Antibody Fv substitutions at a helical site on a STAS/SEC14 domain-containing protein

A glutamate lying beside a tyrosine and one helical turn from a tryptophan marked the site studied on the target, a STAS/SEC14 domain-containing protein from Hymenobacteraceae. The binder was an antibody Fv. All structures and effects on binding were computed predictions, plausible estimates at best, and none was measured.

Target sequence: MNNKWEVCSAHSNISLEYVSEQDWFYVKWSGHIHPDDVVAAATKFLELQQEKRCPKLLNDKSEVTGEWEEANDWLEYEWMPQVEKLGLQYLALVLSRDMHDLSTAQNLQRRVSNLCQVGLFNDVPSAQEWLSSFAVPKQR

Starting design: VH: QVQLVQSGAEVKKPGSSVKVSCKASGYTFTDDSMHWVRQAPGQGLEWIGVIFPETGVAAYNQKFKGRATITADKSTSTAYMELSSLRSEDTAVYYCARKPKPSGHYKGILDVWGQGTLVTVSS VL: QIQLTQSPSSLSASVGDRVTITCSASSSVRYIYWYQQKPGKAPKAWIYKTSNLESGVPSRFSGSGSGTDYTLTISSLQPEDFATYYCQQRQGGIWTFGGGTKVEIK

This is the structural model for those sequences.
Amino acid sequence: MNNKWEVCSAHSNISLEYVSEQDWFYVKWSGHIHPDDVVAAATKFLELQQEKRCPKLLNDKSEVTGEWEEANDWLEYEWMPQVEKLGLQYLALVLSRDMHDLSTAQNLQRRVSNLCQVGLFNDVPSAQEWLSSFAVPKQR
Amino acid sequence: QVQLVQSGAEVKKPGSSVKVSCKASGYTFTDDSMHWVRQAPGQGLEWIGVIFPETGVAAYNQKFKGRATITADKSTSTAYMELSSLRSEDTAVYYCARKPKPSGHYKGILDVWGQGTLVTVSS
Amino acid sequence: QIQLTQSPSSLSASVGDRVTITCSASSSVRYIYWYQQKPGKAPKAWIYKTSNLESGVPSRFSGSGSGTDYTLTISSLQPEDFATYYCQQRQGGIWTFGGGTKVEIK
């Protein structure tokens, strides 16, 4: 069973992994990203989520450059309503050290907090600890 | 060319149901969301709800929740809106309209509309 | 849910006039969208995200505003601009339309 997928562009690579032990998706971003890369990876996640119905997503942008704020409109209006109906409850965002990234992530958090709990983190271990603190019943 | 072609006009009695179809062509049906909007005679536009055809997820204006059902058939590129327990105030033109997936900037506007389907509810 | 109030509900103006239509939201919204509708026809996408003209919309149209107060302006009214204009918002996943403004040519 494949638990790993990739979405690539000329300057970026996004890996998606279903971590069965924790029942979460781990999404790691590499390279220089644009809003279209965010839409492509989020679209791939929607495809996978139709089967997985995973309650937790760890989104790791700790090592990327680029600005993605224009994707927040699409994420709010198109992605979040769908992915929430498909079972997502907790979204952990691991930020790069870029100050624009914090502002963009806080903007997204405010837009979608009525549908999904969103946490912001400076490192992956903190995000993992936060996600592990939620007990979510397994669906079969 | 992108086109949305709706089913023909309907005359219905109070208490019955109507199902309006919207067949899409000229684009990848599952890329875009499909909205339903109605307009009573001489009145403004009223949003009914949306379907996301790829996932089958639908969302509704609370006014219509419980009476409206929006669905999509990916194999025929057709969206449907069914309204039950019809009343005279449901007499309106019903439109389908798509919201395109971005290929750059997200616009968020309903860019292509069907021709409209008149539903008349009378005793 | 956010109510949109358009003013005026109708107006008559001459070719060449400057026309301004307002759309007031009951609470702050991020974007307002505008649609043009001619009698017997489906609405057309006109202005998206407050100020961006849809393809094919003449440059005499403009949109502006923020918070709760938004406008659509026609700088020099033309005969083909006779229509009803609707504002719309989608914040919080609830879509609402304004009541419309009918523009009639004198």
């Amino acid at each position: 069973m494949n638990n790993k997928w990739e979405v690539c562009s000329a300057h970026s690579n996004i890996s998606l992994e279903y971590v069965s032990e924790q029942d979460w998706f781990y999404v790691k971003w590499s390279g220089h990203i644009h809003p279209d890369d965010v839409v492509a990876a989020a679209t791939k996640f929607l495809e996978l989520q139709q089967e997985k119905r995973c309650p937790k997503l760890l989104n790791d942008k700790s090592e990327v450059t680029g600005e993605w704020e224009e994707a927040n409109d699409w994420l709010e209006y198109e992605w979040m309503p769908q992915v929430e109906k498909l079972g997502l409850q907790y979204l952990a965002l691991v930020l790069s050290r870029d100050m624009h990234d914090l502002s963009t992530a806080q903007n997204l958090q405010r837009r979608v907090s009525n549908l999904c709990q969103v946490g912001l983190f400076n490192d992956v271990p903190s995000a993992q600890e936060w996600l592990s603190s939620f007990a979510v019943p397994k669906q079969r | 060319q992108v086109q949305l072609v709706q089913s023909g006009a309907e005359v219905k009695k109070p208490g019955s149901s109507v199902k309006v179809s919207c067949k899409a062509s000229g684009y990848t049906f599952t890329d875009d969301s499909m909205h339903w909007v109605r307009q009573a005679p001489g009145q403004g536009l009223e949003w009914i709800g949306v379907i996301f055809p790829e996932t089958g997820v639908a969302a509704y204006n609370q006014k219509f929740k419980g009476r409206a059902t929006i669905t999509a058939d990916k194999s025929t590129s057709t969206a449907y809106m069914e309204l039950s327990s019809l009343r005279s105030e449901d007499t309106a033109v019903y439109y389908c309209a798509r919201k395109p997936k971005p290929s750059g900037h997200y616009k968020g506007i309903l860019d292509v509309w069907g021709q409209g389907t008149l539903v008349t509810v009378s005793s | 849910q956010i109510q949109l109030t358009q003013s005026p509900s109708s107006l008559s103006a001459s070719v060449g006039d400057r026309v301004t239509i307002t759309c007031s939201a009951s609470s702050s919204v991020r974007y307002i969208y505008w649609y043009q509708q001619k009698p017997g026809k489906a609405p057309k996408a006109w202005i998206y995200k407050t100020s961006n003209l849809e393809s094919g919309v003449p440059s005499r149209f403009s949109g502006s505003g923020s918070g709760t107060d938004y406008t659509l302006t026609i700088s020099s009214l033309q005969p083909e601009d006779f229509a009803t204009y609707y504002c719309q918002q989608r914040q919080g996943g609830i879509w609402t339309f304004g009541g419309g403004t009918k523009v009639e040519i004198k």

Residues were numbered sequentially along each chain. In the starting model, that glutamate, target E78, was surrounded by heavy-chain F52, K99 and Y106 and light-chain R90. CDR-H2 reached target Q50, Q82 and K85, while the light chain met target D73, E76, Y77 and R111. Each variant was made from, and compared with, the best design so far, termed the working design.

The predicted effect of heavy-chain Y106G, in CDR-H3, was to reduce target engagement. The tyrosine had rested against target D73, W74, Y77 and E78 and formed a hydrogen bond to E78. The glycine variant could not be placed reliably on the target. Removing both the ring and its hydroxyl probably deprived the loop of an anchor, and Y106 was retained.

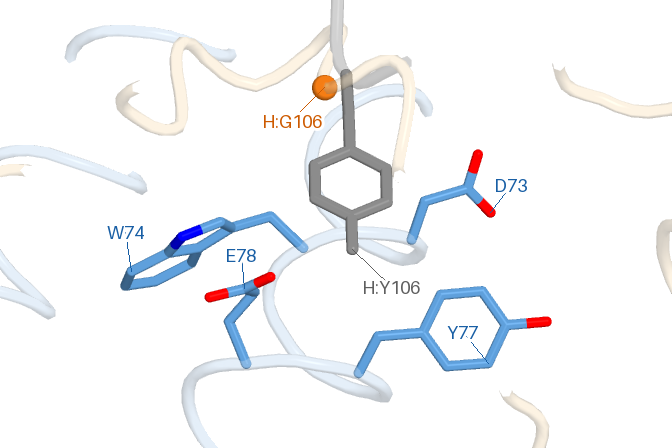
Heavy-chain Y106G, with the old residue in gray, the new one in orange, and target D73, W74, Y77 and E78 in blue. Dashes in these pictures mark polar contacts in a single prediction; the description keeps to bonds found in a majority of the models.

For binding to the target, heavy-chain F52L in CDR-H2 was predicted to be strongly detrimental. The phenylalanine had lain against target E78 and Q82, and with leucine no dependable binding arrangement emerged. Because leucine is also hydrophobic, the result suggested that the size and flat face of the ring mattered here. The substitution was discarded.

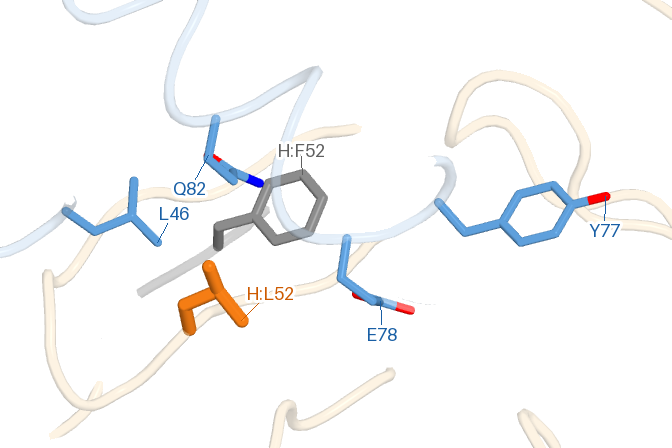
Heavy-chain F52L with target L46, Y77, E78 and Q82.

The complex bearing heavy-chain T55Q, also in CDR-H2, was predicted to be looser than that of the working design. Threonine had contacted target Q50 and hydrogen-bonded to target Q82, whereas the placement of the variant was uncertain. Glutamine can also form hydrogen bonds, but it may have been too long and flexible for a space that suited a short, branched side chain. T55 was kept.

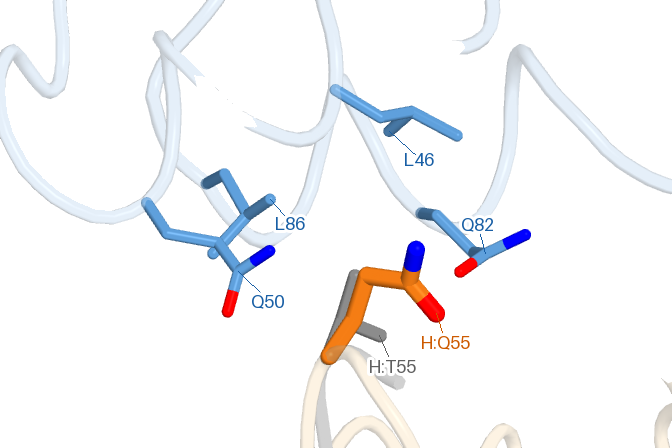
Heavy-chain T55Q, superimposed on the earlier design's pose, with target L46, Q50, Q82 and L86.

Heavy-chain K99L in CDR-H3 gave a much tighter predicted binder than the working design. Lysine had packed against target E78 and formed a salt bridge with it, while leucine only grazed that residue. Elsewhere, light-chain K49 gained packing against target D73. These contacts did not readily explain so large a gain. Since light-chain R90 already paired with target E78, a second positive charge may have cost more to bury than it returned. This variant became the working design.

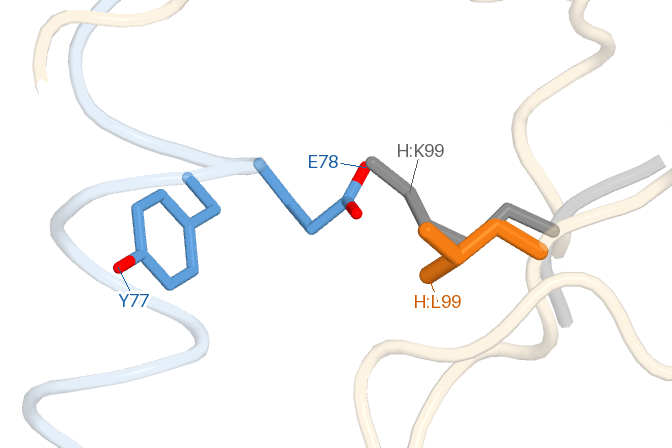
Heavy-chain K99L with target Y77 and E78.

The modelled effect of light-chain R30Y, in CDR-L1, was a large reduction in target engagement. In the starting model, the arginine had formed a salt bridge with target E76 and a hydrogen bond to target Y77, while lying against the similarly charged target R111. Tyrosine removed that possible repulsion along with the salt bridge, but yielded no trustworthy complex. This design alone could not separate the lost charge from the added ring, and it was set aside.

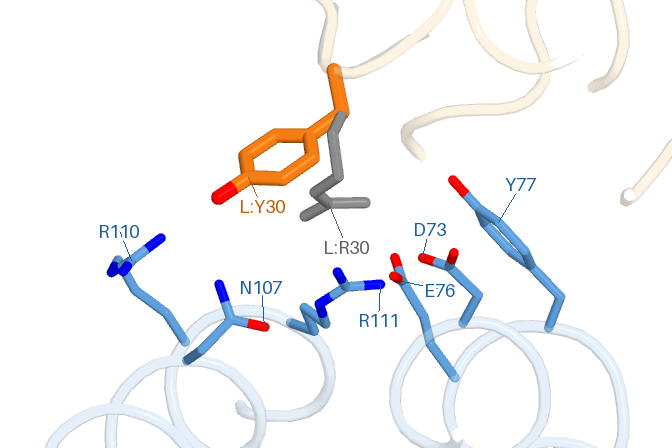
Light-chain R30Y, superimposed on the earlier design's pose, with target D73, E76, Y77, N107, R110 and R111.

For predicted binding, light-chain G93A in CDR-L3 was neutral. Glycine had made no consistent contact with the target. The added methyl group reached target P81, and heavy-chain V57 gained contact with target L86. A small side chain evidently fitted, but the extra contacts brought no clear benefit, and the working design kept G93.

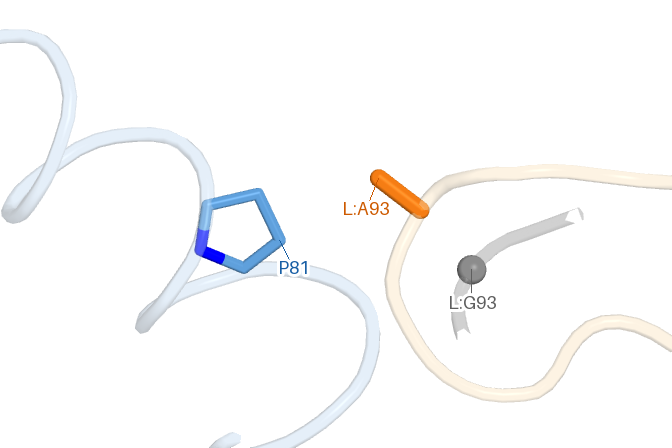
Light-chain G93A with target P81.

With light-chain Y31F in CDR-L1, the complex was expected to be looser than with the working design. Tyrosine had both packed against and hydrogen-bonded to target D73, whereas phenylalanine scarcely reached it. A new contact between heavy-chain V57 and target L86 did not compensate. As the two side chains differ only by a hydroxyl, its hydrogen bond to the aspartate probably held the ring in place. Y31 was retained.

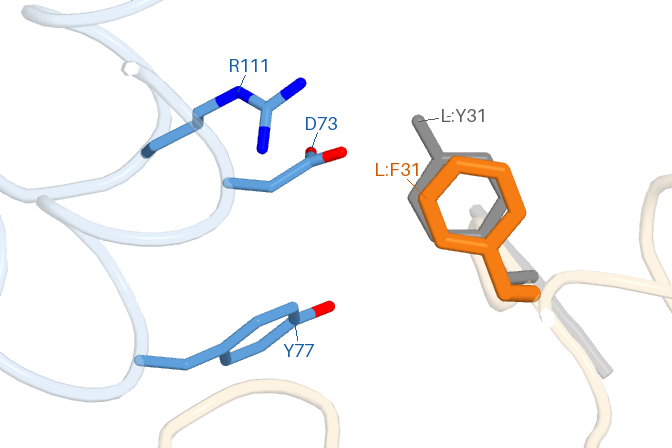
Light-chain Y31F with target D73, Y77 and R111.

Evaluation of light-chain W95L, in CDR-L3, returned a tighter predicted binder. Neither tryptophan nor leucine made persistent contact with the target, but light-chain R90 gained a hydrogen bond to the backbone of target Y77. The benefit was therefore probably indirect, with the smaller side chain perhaps letting the loop settle in a way that positioned the arginine better. The substitution joined heavy-chain K99L in the working design.

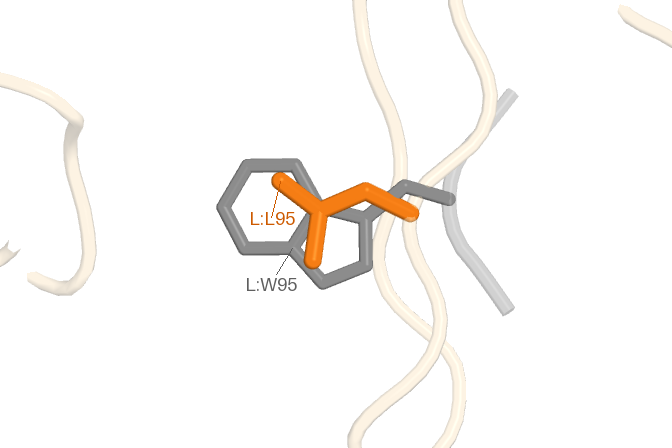
Light-chain W95L, with no target residue near enough to be drawn.

The computed effect of heavy-chain E54L, in CDR-H2, was improved target engagement. Glutamate had hydrogen-bonded to target Q50. Leucine instead lay against target L46 and E47, and heavy-chain F52 gained contact with target P81. The gain could have come from the new packing, from removing a negative charge near target E47, or from both. The substitution was carried forward.

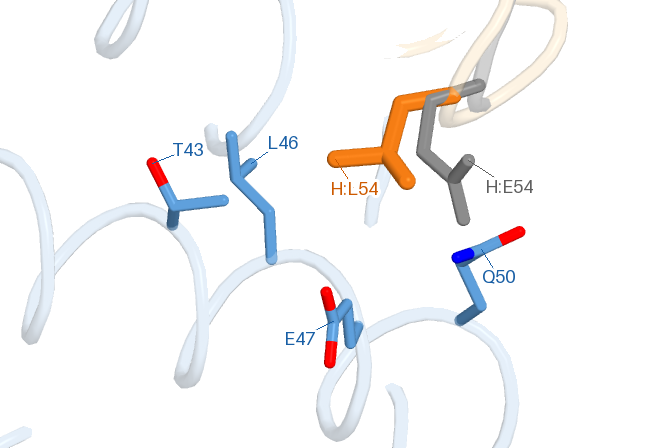
Heavy-chain E54L with target T43, L46, E47 and Q50.

For binding to the target, light-chain R30E was predicted to be neutral. Arginine had paired with target E76 while sitting close to target R111. Glutamate formed a salt bridge with R111 instead, and the backbone of light-chain G92 gained a hydrogen bond to target E76. With both an acid and a base on this patch, reversing the charge apparently traded one partner for another. The working design was unchanged.

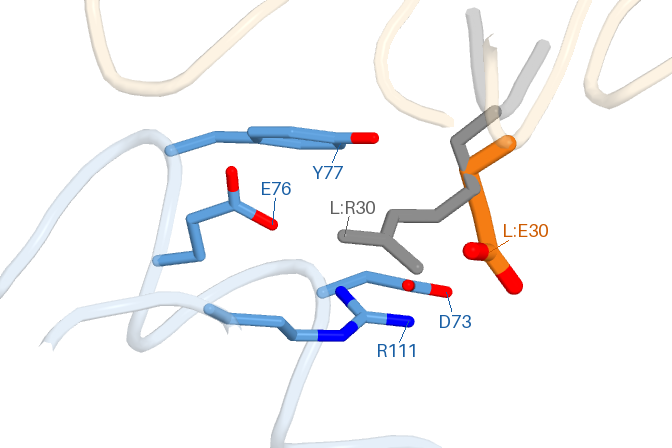
Light-chain R30E with target D73, E76, Y77 and R111.

The complex bearing light-chain R30H was predicted to be about as tight as that of the working design. Histidine gave up the salt bridge to target E76 and only brushed target Y77 and R111, while the light-chain G92 backbone again bonded to target E76. A salt bridge from this position thus appeared dispensable. The earlier loss with tyrosine may have reflected its larger ring, although that design lacked two substitutions present here. R30 stayed.

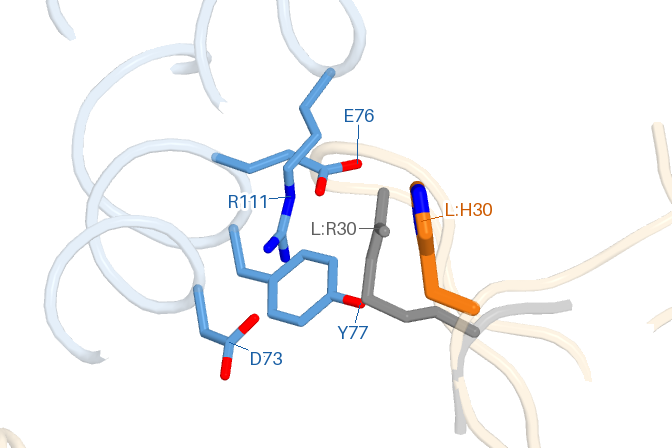
Light-chain R30H with target D73, E76, Y77 and R111.

Light-chain Y33V in CDR-L1 produced a binder with about the same predicted affinity as the working design. Tyrosine had made only marginal contact with target Y77, and valine made no lasting contact. The hydrogen bond from light-chain Y31 to target D73 was lost, as was packing by light-chain K49 on that aspartate. Given the result for light-chain Y31F, the contacts did not explain why these losses were tolerated. The substitution was not adopted.

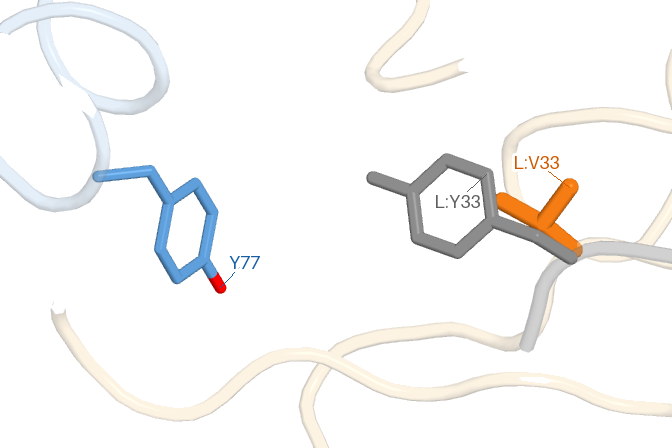
Light-chain Y33V with target Y77.

Heavy-chain L54Q left modelled target engagement comparable to that of the working design. Where leucine had contacted target L46 and E47, glutamine kept the L46 contact and hydrogen-bonded to the backbone of target T43. The earlier gain over glutamate therefore seemed not to require a hydrophobic residue, and was more plausibly due to an uncharged side chain that reached target L46. Leucine was retained.

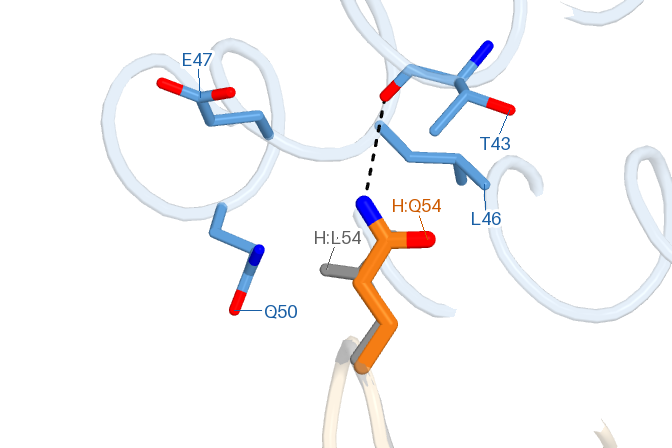
Heavy-chain L54Q with target T43, L46, E47 and Q50.

For predicted binding, light-chain Y33F was neutral. The slight contact between tyrosine and target Y77 gave way to no stable contact with phenylalanine. Together with the valine result, this suggested that neither the hydroxyl nor the ring contributed much at this position. The working design kept Y33.

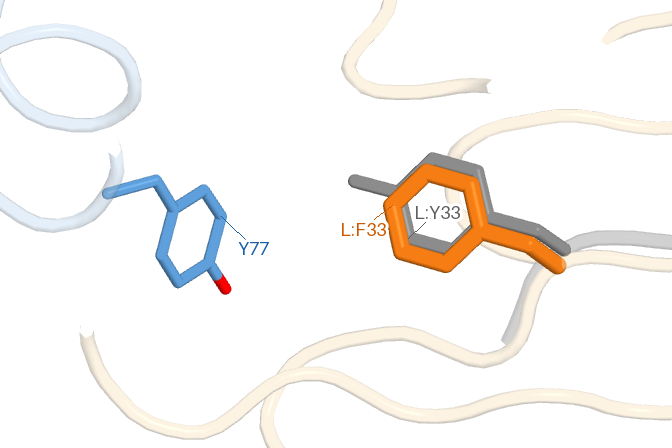
Light-chain Y33F with target Y77.

The best design overall carried heavy-chain E54L/K99L and light-chain W95L. It was predicted to bind far better than the starting design, and its interface was modelled with confidence.

Final design: VH: QVQLVQSGAEVKKPGSSVKVSCKASGYTFTDDSMHWVRQAPGQGLEWIGVIFPLTGVAAYNQKFKGRATITADKSTSTAYMELSSLRSEDTAVYYCARLPKPSGHYKGILDVWGQGTLVTVSS VL: QIQLTQSPSSLSASVGDRVTITCSASSSVRYIYWYQQKPGKAPKAWIYKTSNLESGVPSRFSGSGSGTDYTLTISSLQPEDFATYYCQQRQGGILTFGGGTKVEIK

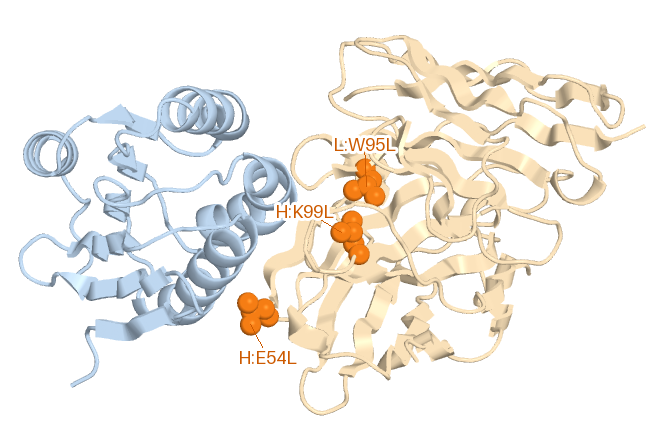
The whole final complex, with the target in pale blue, the binder in pale orange, and the side chains of heavy-chain E54L/K99L and light-chain W95L as orange spheres.

Overall, the predictions favored aromatic side chains against the helical stretch from target D73 to Q82: tyrosine at heavy-chain 106, phenylalanine at heavy-chain 52, and tyrosine, with its hydroxyl, at light-chain 31. In the best model, target E78 took a salt bridge from light-chain R90 and hydrogen bonds from heavy-chain S33 and Y106, while target D73 paired with light-chain K49. Beside target E78, leucine was strongly preferred to lysine at heavy-chain 99. The predictions also favored a compact threonine at heavy-chain 55, an uncharged leucine or glutamine at heavy-chain 54, and leucine over tryptophan at light-chain 95, away from direct contact.

Light-chain 30 accepted arginine, glutamate or histidine, and light-chain 33 and 93 tolerated the substitutions tried. The choices predicted to be worth avoiding were loss of the ring at heavy-chain 52 or 106, loss of the hydroxyl at light-chain 31, the longer glutamine at heavy-chain 55, tyrosine at light-chain 30, and glutamate at heavy-chain 54 near target E47.